# Side-chain changes in a nanobody designed against a Chloroflexota prolyl isomerase

An arginine on a loop, near a cluster of aromatic and aliphatic side chains, marked the site on the target, a peptidyl-prolyl cis-trans isomerase from a Chloroflexota bacterium. The binder was a 115-residue nanobody. All structures were modelled, so every effect on binding is a prediction rather than a measurement.

Target sequence: MLFVSIVCLSVACTPTAGSPSHPARGAATPGIAIASPKVNASWASFATGADKPHRTTADGLQISDVETGSGTVARTGDLLTVRYIMWLSDARQADSSDASGSPFKFTLGTGMVIQGWEEGVPGMAVGGTRRLVIPPNLAYGDRGVANASGVYVVPPNTTLVFIVQLVSDAGAA

Starting nanobody: QVQLQESGGGLVQPGGSLRLSCAASGSIFGVFQLGWYRQPPGKQREWVATISNVGIKKYADSVKGRFAISRDNAKNTVYLQMNDLKPEDTAVYYCNAEKLIAQSWGQGTQVTVSS

Predicted structure:
């Protein structure tokens, strides 16, 4: 008998989802509970690329090339496949493509992703990696994002840090 | 992939009411919020209202008390009841679904408020 089979209903889904709406670890911030992802990605860290030079756009996006790719350069209209990790500004990991189990696909320049990506991904070459520091106005603003239990995945007015790796560029759709 | 289809727009007198509908189809797993945005003539798209997957509702100040967002989970449909409409509510209204990084948008429905 396999160890995990019975826990199909599984303990994993109940205790992690419902218990700690309030663990205000690091949350000296009153009254805001922050969700943690169930699986942390480890192929990059919050500090990855923090030592690289950056440029800052007029609307406050910081872009650092952690590693320059050698393949096709991403342009508006291209169907892209990326890997990513997202952290909150306090270094808590909030999401990743690894948590979803597959690389993420989107068409650049169509409003299908947050504005910080629409501005920060153009010009990446396939095989490259960028660090993006995205202010709230280019992400979720003062509304934030709450999960099904009402616990924030991204609190209001939160700057995000991403590492984005461009896996492929299938060209214009 | 979430596909969104709005309906219910039209021409209405000031003080009138409209109810917008947005039918969602496709893969809705992972959607955190459904919402309504609008783009007034010559202006940028602006947020109007959101409803979370647990029913928490939020509104832009300009519409509080006049607009009400709701959802019917059995039909995968979100609604925007718009009451006491004003000329400044004239816009193309877009339904939006947010899956954290990814967003999906409908094609929009025109609402025109004029005497």
């Amino acid at each position: 008998m396999l160890f995990v089979s019975i826990v199909c209903l599984s303990v994993a889904c109940t205790p992690t989802a419902g218990s700690p709406s309030h663990p205000a670890r690091g949350a000296a911030t009153p009254g805001i509970a922050i969700a943690s992802p169930k699986v942390n990605a480890s192929w990059a860290s919050f500090a990855t690329g923090a030592d690289k030079p950056h440029r800052t756009t007029a609307d406050g996006l910081q872009i650092s090339d952690v590693e320059t790719g050698s393949g096709t350069v991403a342009r508006t209209g291209d169907l892209l496949t990326v890997r990513y990790i997202m952290w909150l500004s306090d270094a808590r990991q909030a999401d990743s493509s690894d948590a979803s189990g597959s690389p993420f696909k989107f068409t650049l320049g169509t409003g299908m992703v947050i504005q910080g990506w629409e501005e920060g991904v153009p010009g990446m070459a396939v095989g490259g990696t960028r660090r993006l520091v995205i202010p709230p106005n280019l992400a979720y603003g003062d509304r934030g994002v709450a999960n099904a239990s009402g616990v924030y995945v991204v609190p209001p007015n939160t700057t995000l840090v991403f590492i984005v790796q461009l896996v492929s560029d299938a060209g214009a759709a | 992939q979430v596909q969104l289809q709005e309906s219910g727009g039209g021409l209405v007198q000031p003080g009138g009411s409209l109810r917008l509908s947005c039918a969602a189809s496709g893969s809705i797993f992972g959607v955190f919020q459904l919402g309504w945005y609008r783009q007034p003539p010559g202006k940028q798209r602006e947020w109007v209202a959101t409803i979370s997957n647990v029913g928490i509702k939020k509104y832009a100040d300009s519409v509080k008390g006049r607009f009400a967002i709701s959802r019917d989970n059995a039909k995968n449909t979100v609604y925007l009841q718009m009451n006491d409409l004003k000329p400044e509510d004239t816009a193309v209204y877009y339904c939006n679904a947010e899956k954290l990084i990814a967003q999906s948008w409908g094609q929009g429905t025109q609402v025109t408020v004029s005497s």

Numbering is sequential along each chain and follows no antibody scheme. Initially, the binder's CDR3 paired Glu98 with target Arg143, set Leu100 and Ile101 against largely hydrophobic surfaces, and made backbone hydrogen bonds. CDR1 and CDR2 met the target between Val145 and Val153. Each mutant was made from the best design so far, the incumbent.

## 1. E98G

The predicted interface with E98G was far worse than the incumbent's. Glycine removed the carboxylate that had formed a salt bridge with target Arg143, and the mutant could not be placed reliably on the target.

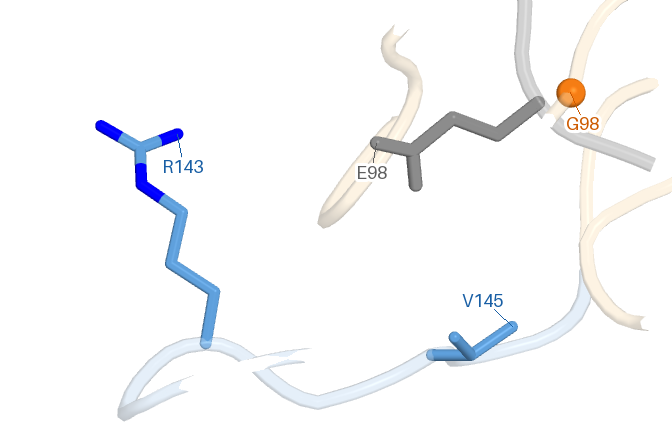
E98G near target Arg143 and Val145, with the old side chain gray, the new residue orange and target residues blue. These views use one predicted model apiece and draw its polar contacts as dashes; a bond that most other predictions lack is treated as absent in the text.

## 2. L100H and Q103W

If tested, L100H with Q103W should come out far behind the incumbent. Binder Leu100 had lain against target Met86, Asp95, Tyr140, Val145 and Val153, while binder Gln103 shared a backbone hydrogen bond with target Met112. No dependable pose emerged, and neither change could be blamed alone.

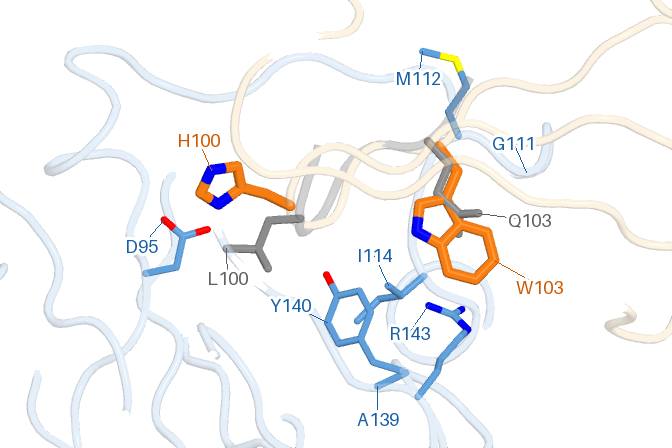
L100H and Q103W with target Asp95, Met112 and Tyr140.

## 3. E98Y

With E98Y, the nanobody was predicted to bind much less strongly. Its placement became uncertain, and neutral tyrosine could not reproduce the salt bridge to target Arg143. Since small and large replacements both failed, the missing charge was the likely cause.

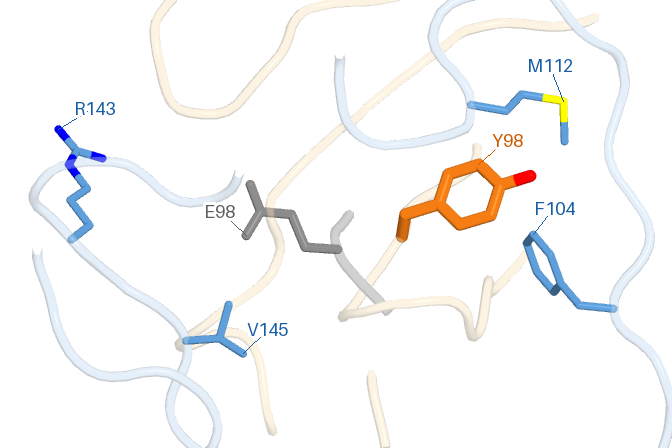
E98Y with target Met112, Arg143 and Val145.

## 4. I101F

In computed binding, I101F was a large step backward. Binder Ile101 had nestled among target Tyr84, Phe104, Val113, Trp117 and Phe162, its backbone hydrogen-bonded to target Ile114 and Tyr140. A phenyl ring may have overfilled this pocket, although no trustworthy pose was available to show it.

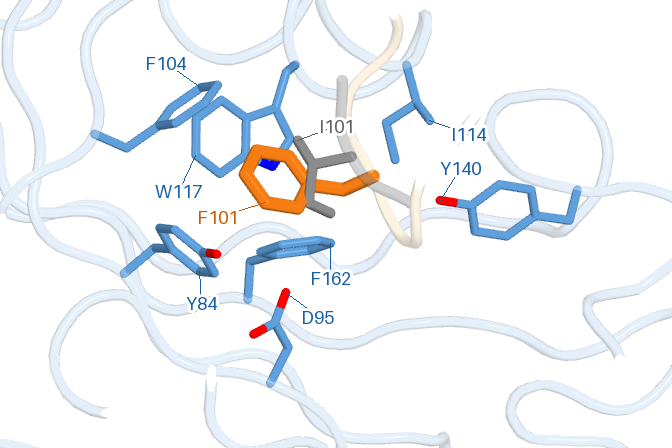
I101F with target Tyr84, Phe104, Trp117 and Phe162.

## 5. E98K and L100Y

The pairing of E98K and L100Y merited a look because it severely impaired predicted binding. Lysine put a positive charge where glutamate had met target Arg143, and tyrosine added bulk where leucine had touched target Met86. Repulsion or crowding was plausible, but the model settled on no convincing arrangement.

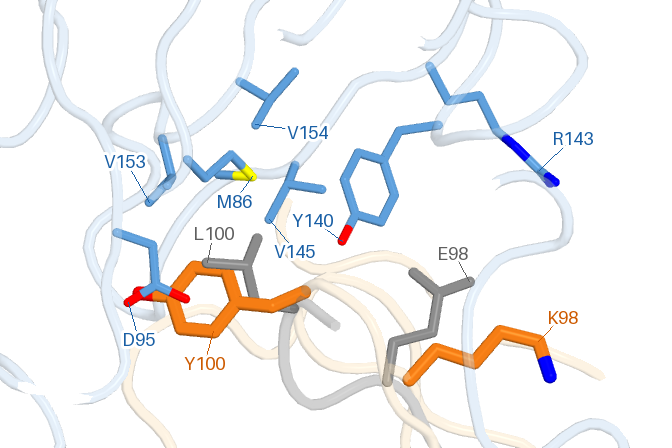
E98K and L100Y with target Met86, Tyr140 and Arg143.

## 6. N53L

Once N53L was made, the binder was expected to bind far better, and this mutant became the incumbent. In CDR2, Asn53 had rested on target Ala148, whereas leucine held no consistent contact. Binder Lys58 gained packing against target Arg143, but the contacts did not explain so large a gain.

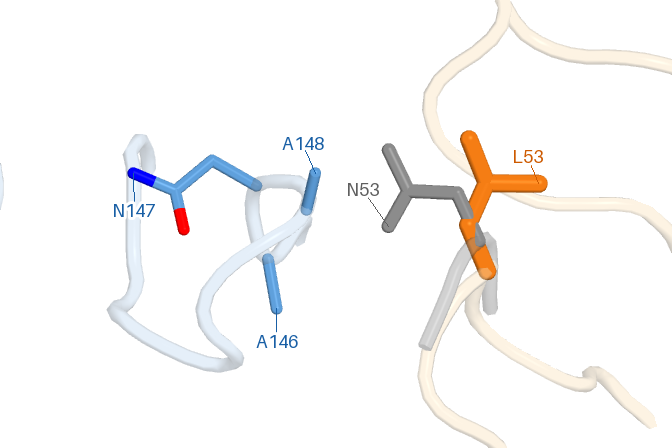
N53L with target Ala146, Asn147 and Ala148.

## 7. K58R and I101T

The modelled interface with K58R and I101T was much poorer than the incumbent's. Binder Lys58, in CDR2, had hydrogen-bonded to target Tyr152 and the backbone of target Asp142 and Arg143. Threonine brought a hydroxyl to the position facing the hydrophobic pocket. Either change could have been costly, and the mutant's pose remained unresolved.

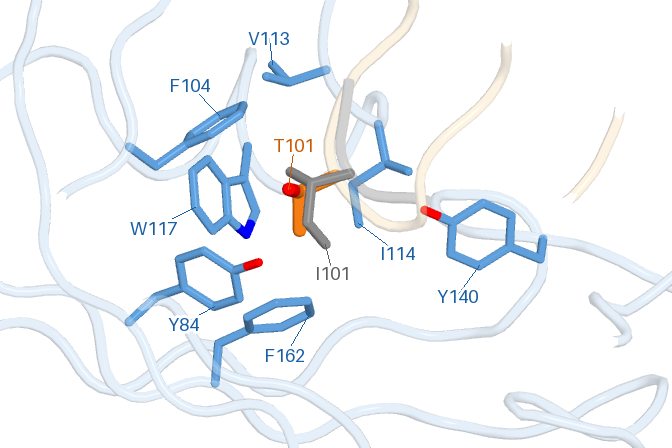
I101T with target Tyr84, Val113 and Trp117.

## 8. L100G

In a test, L100G should fall behind the incumbent. Glycine kept the backbone hydrogen bond to target Tyr140 but surrendered all of leucine's packing. The binder shifted, and its CDR1 lost packing against target Val145, Asn147 and Val153, suggesting that leucine also helped seat the neighbouring loop.

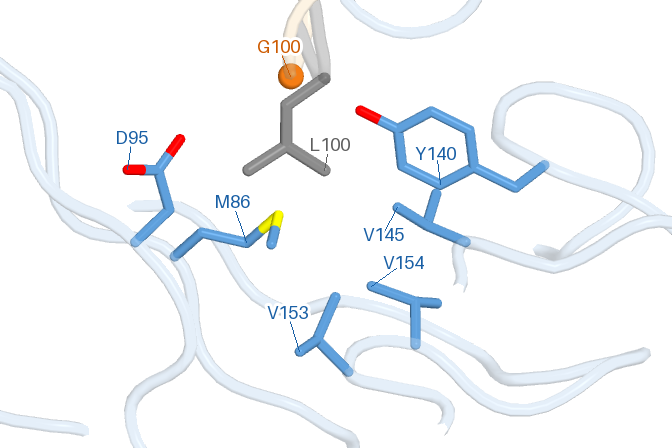
L100G with target Met86, Tyr140, Val145 and Val153.

## 9. Q33Y and I101V

Carrying Q33Y and I101V, the nanobody was predicted to bind less strongly. Valine retained isoleucine's contacts. In CDR1, tyrosine kept glutamine's contacts with target Gly144 and Val145, adding packing against target Arg143 and a hydrogen bond to the target's Ala146 backbone. However, binder Tyr37, Trp47 and Lys58 each lost a contact with that arginine, perhaps disturbed by the new ring.

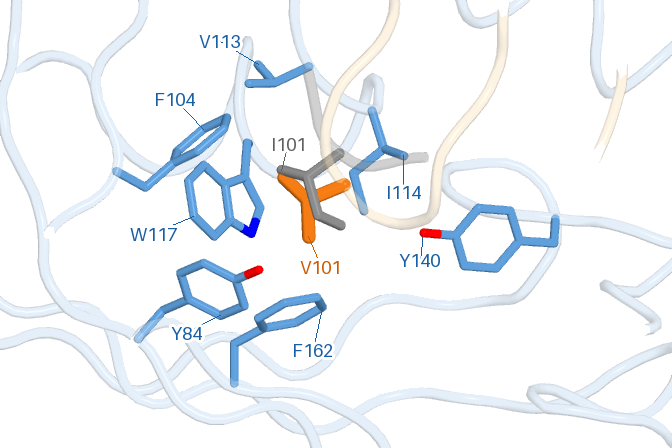
I101V with target Tyr84, Phe104 and Trp117.

## 10. Q103K

For predicted binding, Q103K was a major setback. Lysine preserved the backbone bond to target Met112 and added packing against target Val113 and Ile114, while CDR1 lost packing against target Val145 and Val153. Positive charge near target Arg143 may have been unfavorable, but the contacts alone did not account for the size of the loss.

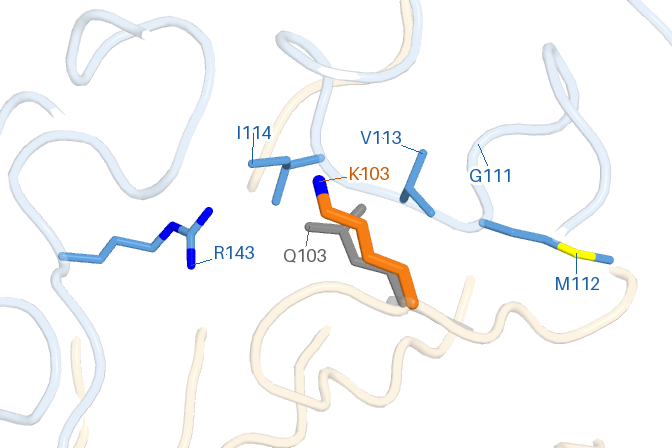
Q103K with target Met112, Val113, Ile114 and Arg143.

## 11. I101V

I101V alone merited a look because it improved predicted binding, and it was carried forward. The smaller valine kept the same pocket partners and backbone bonds, possibly fitting more comfortably. Binder Gln103 gained packing and a hydrogen bond with target Val113, and binder Leu53 reached target Ala148, although binder Lys58 released target Tyr152. The comparison identified Q33Y as the liability in mutant 9.

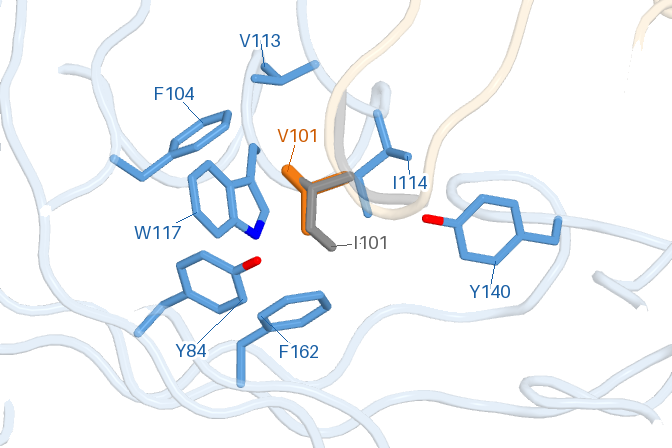
I101V with target Val113, Ile114, Tyr140 and Phe162.

## 12. L100I

With L100I made, the binder was expected to bind worse than the incumbent. Isoleucine still touched target Met86, Asp95, Val145 and Val153, but the backbone hydrogen bond to target Tyr140 disappeared. Branching closer to the main chain may have spoiled that bond's geometry.

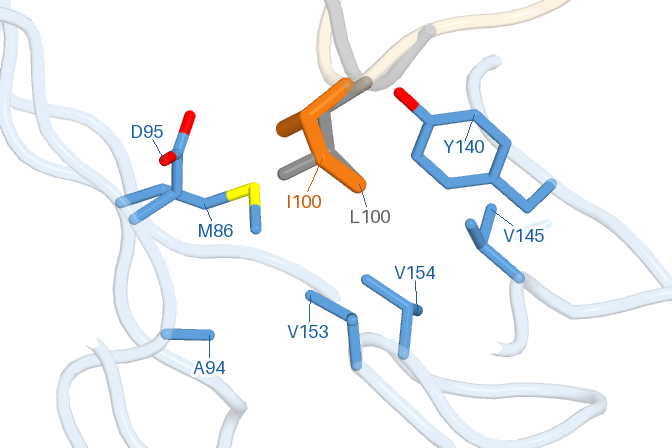
L100I with target Met86, Asp95 and Tyr140.

## 13. A102R

The computed interface with A102R was about equal to the incumbent's, and the change was not kept. Like alanine, arginine at this CDR3 position leaned on target Phe104, and it added a hydrogen bond to the backbone of target Lys105. Binder Gln103 meanwhile lost its bond to target Val113, so gains and losses may have cancelled.

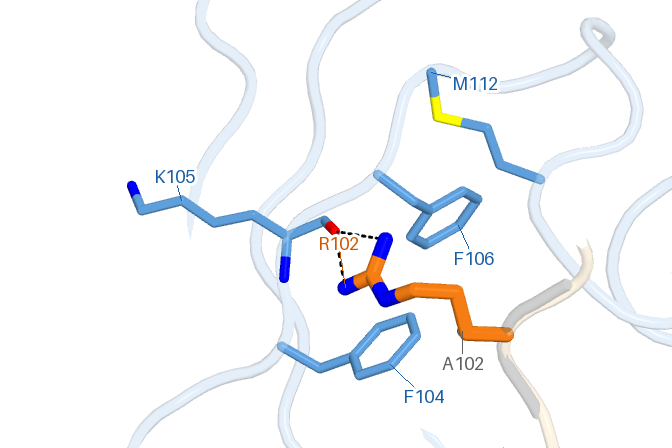
A102R with target Phe104, Lys105 and Phe106.

## 14. T50D

If tested, T50D should trail the incumbent by a wide margin. In CDR2, threonine's packing against target Arg143 gave way to a salt bridge, while binder Lys58 traded its packing on that arginine for a bond to its backbone. With binder Glu98 already supplying a countercharge, stripping water from another carboxylate may have cost more than the bridge returned.

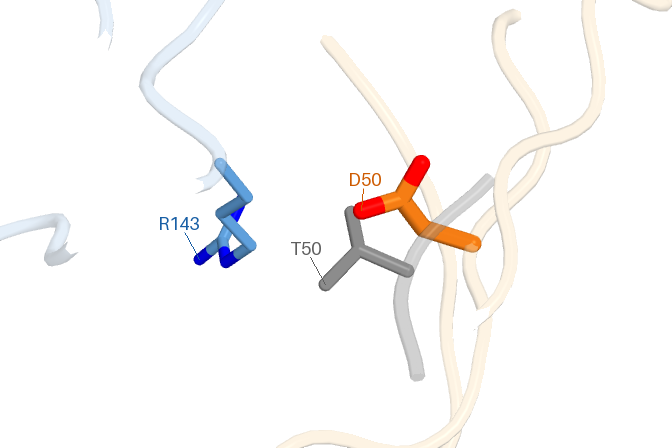
T50D with target Arg143.

## 15. S52A and L100M

Changed by S52A and L100M, the nanobody was predicted to bind more weakly. CDR2 position 52 only grazed target Ala146 before and after, and methionine reproduced leucine's contacts. Binder Leu53 left target Ala148, and binder Gln103 lost its bond to target Val113, but other contacts formed. The cause remained unclear, and neither change was isolated.

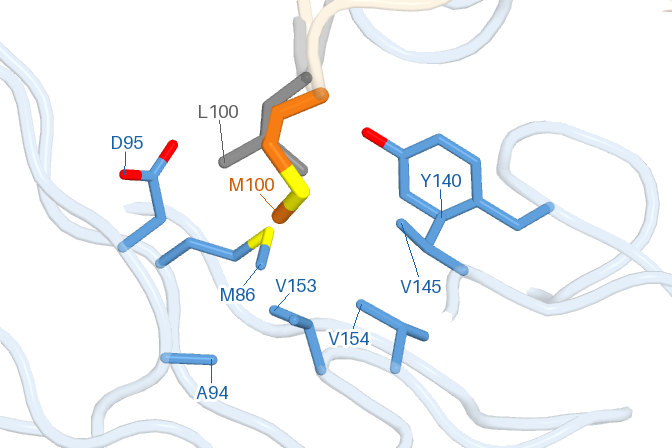
L100M with target Met86, Val145 and Val153.

## 16. F32Y and V54G

In modelled binding, F32Y with V54G was an improvement over the incumbent, and both were kept. In CDR1, tyrosine retained phenylalanine's packing against target Val145 and Asn147 and also reached target Val153. In CDR2, glycine merely brushed target Asn147 and Ala148, giving up valine's packing on the latter. Broader aromatic contact or a more accommodating loop could have helped, but their contributions were not separated.

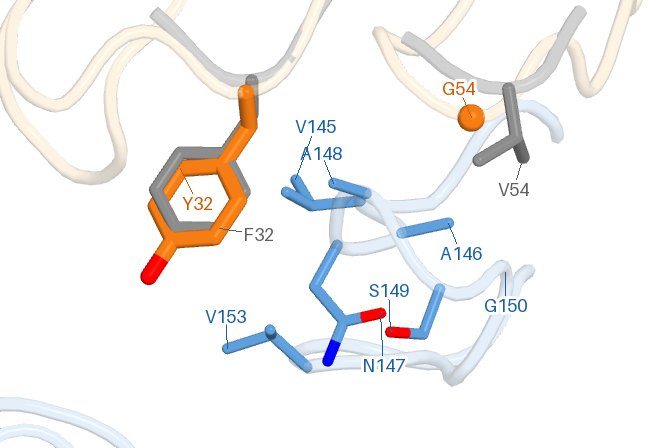
F32Y and V54G with target Val145, Asn147, Ala148 and Val153.

## The resulting design and the target's preferences

The best design combined F32Y, N53L, V54G and I101V. Its interface was modelled with confidence, and it was predicted to bind far better than the starting nanobody.

Final nanobody: QVQLQESGGGLVQPGGSLRLSCAASGSIFGVYQLGWYRQPPGKQREWVATISLGGIKKYADSVKGRFAISRDNAKNTVYLQMNDLKPEDTAVYYCNAEKLVAQSWGQGTQVTVSS

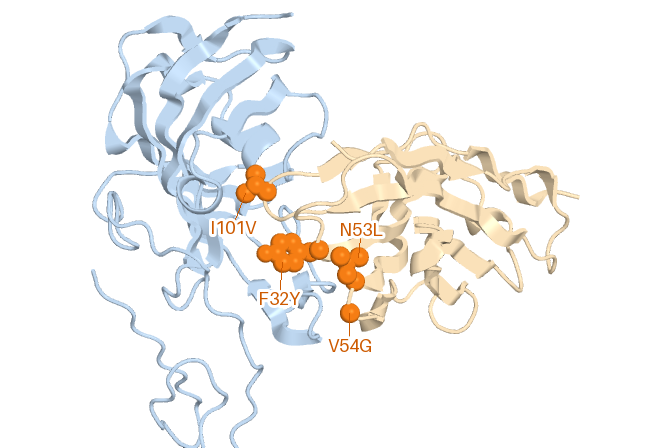
The final complex, with the target pale blue, the binder pale orange and side chains differing from the start as orange spheres.

The predictions favored a binder anchored by CDR3: Glu98 to pair with target Arg143, Leu100 to cover the patch around target Met86 and Val145, and a compact hydrophobic Val101 for the aromatic pocket. Backbone hydrogen bonds from binder positions 100, 101 and 103 secured this loop, with glutamine preferred to lysine at 103. Binder position 102 accepted alanine or arginine.

Elsewhere on the binder, the predictions favored Leu53, Tyr32 together with Gly54, and retention of Gln33, while Tyr37, Trp47, Thr50 and Lys58 surrounded the target's arginine. They argued against removing the charge at 98, adding an acid at 50, placing tyrosine at 33 or phenylalanine at 101, and truncating or rebranching Leu100.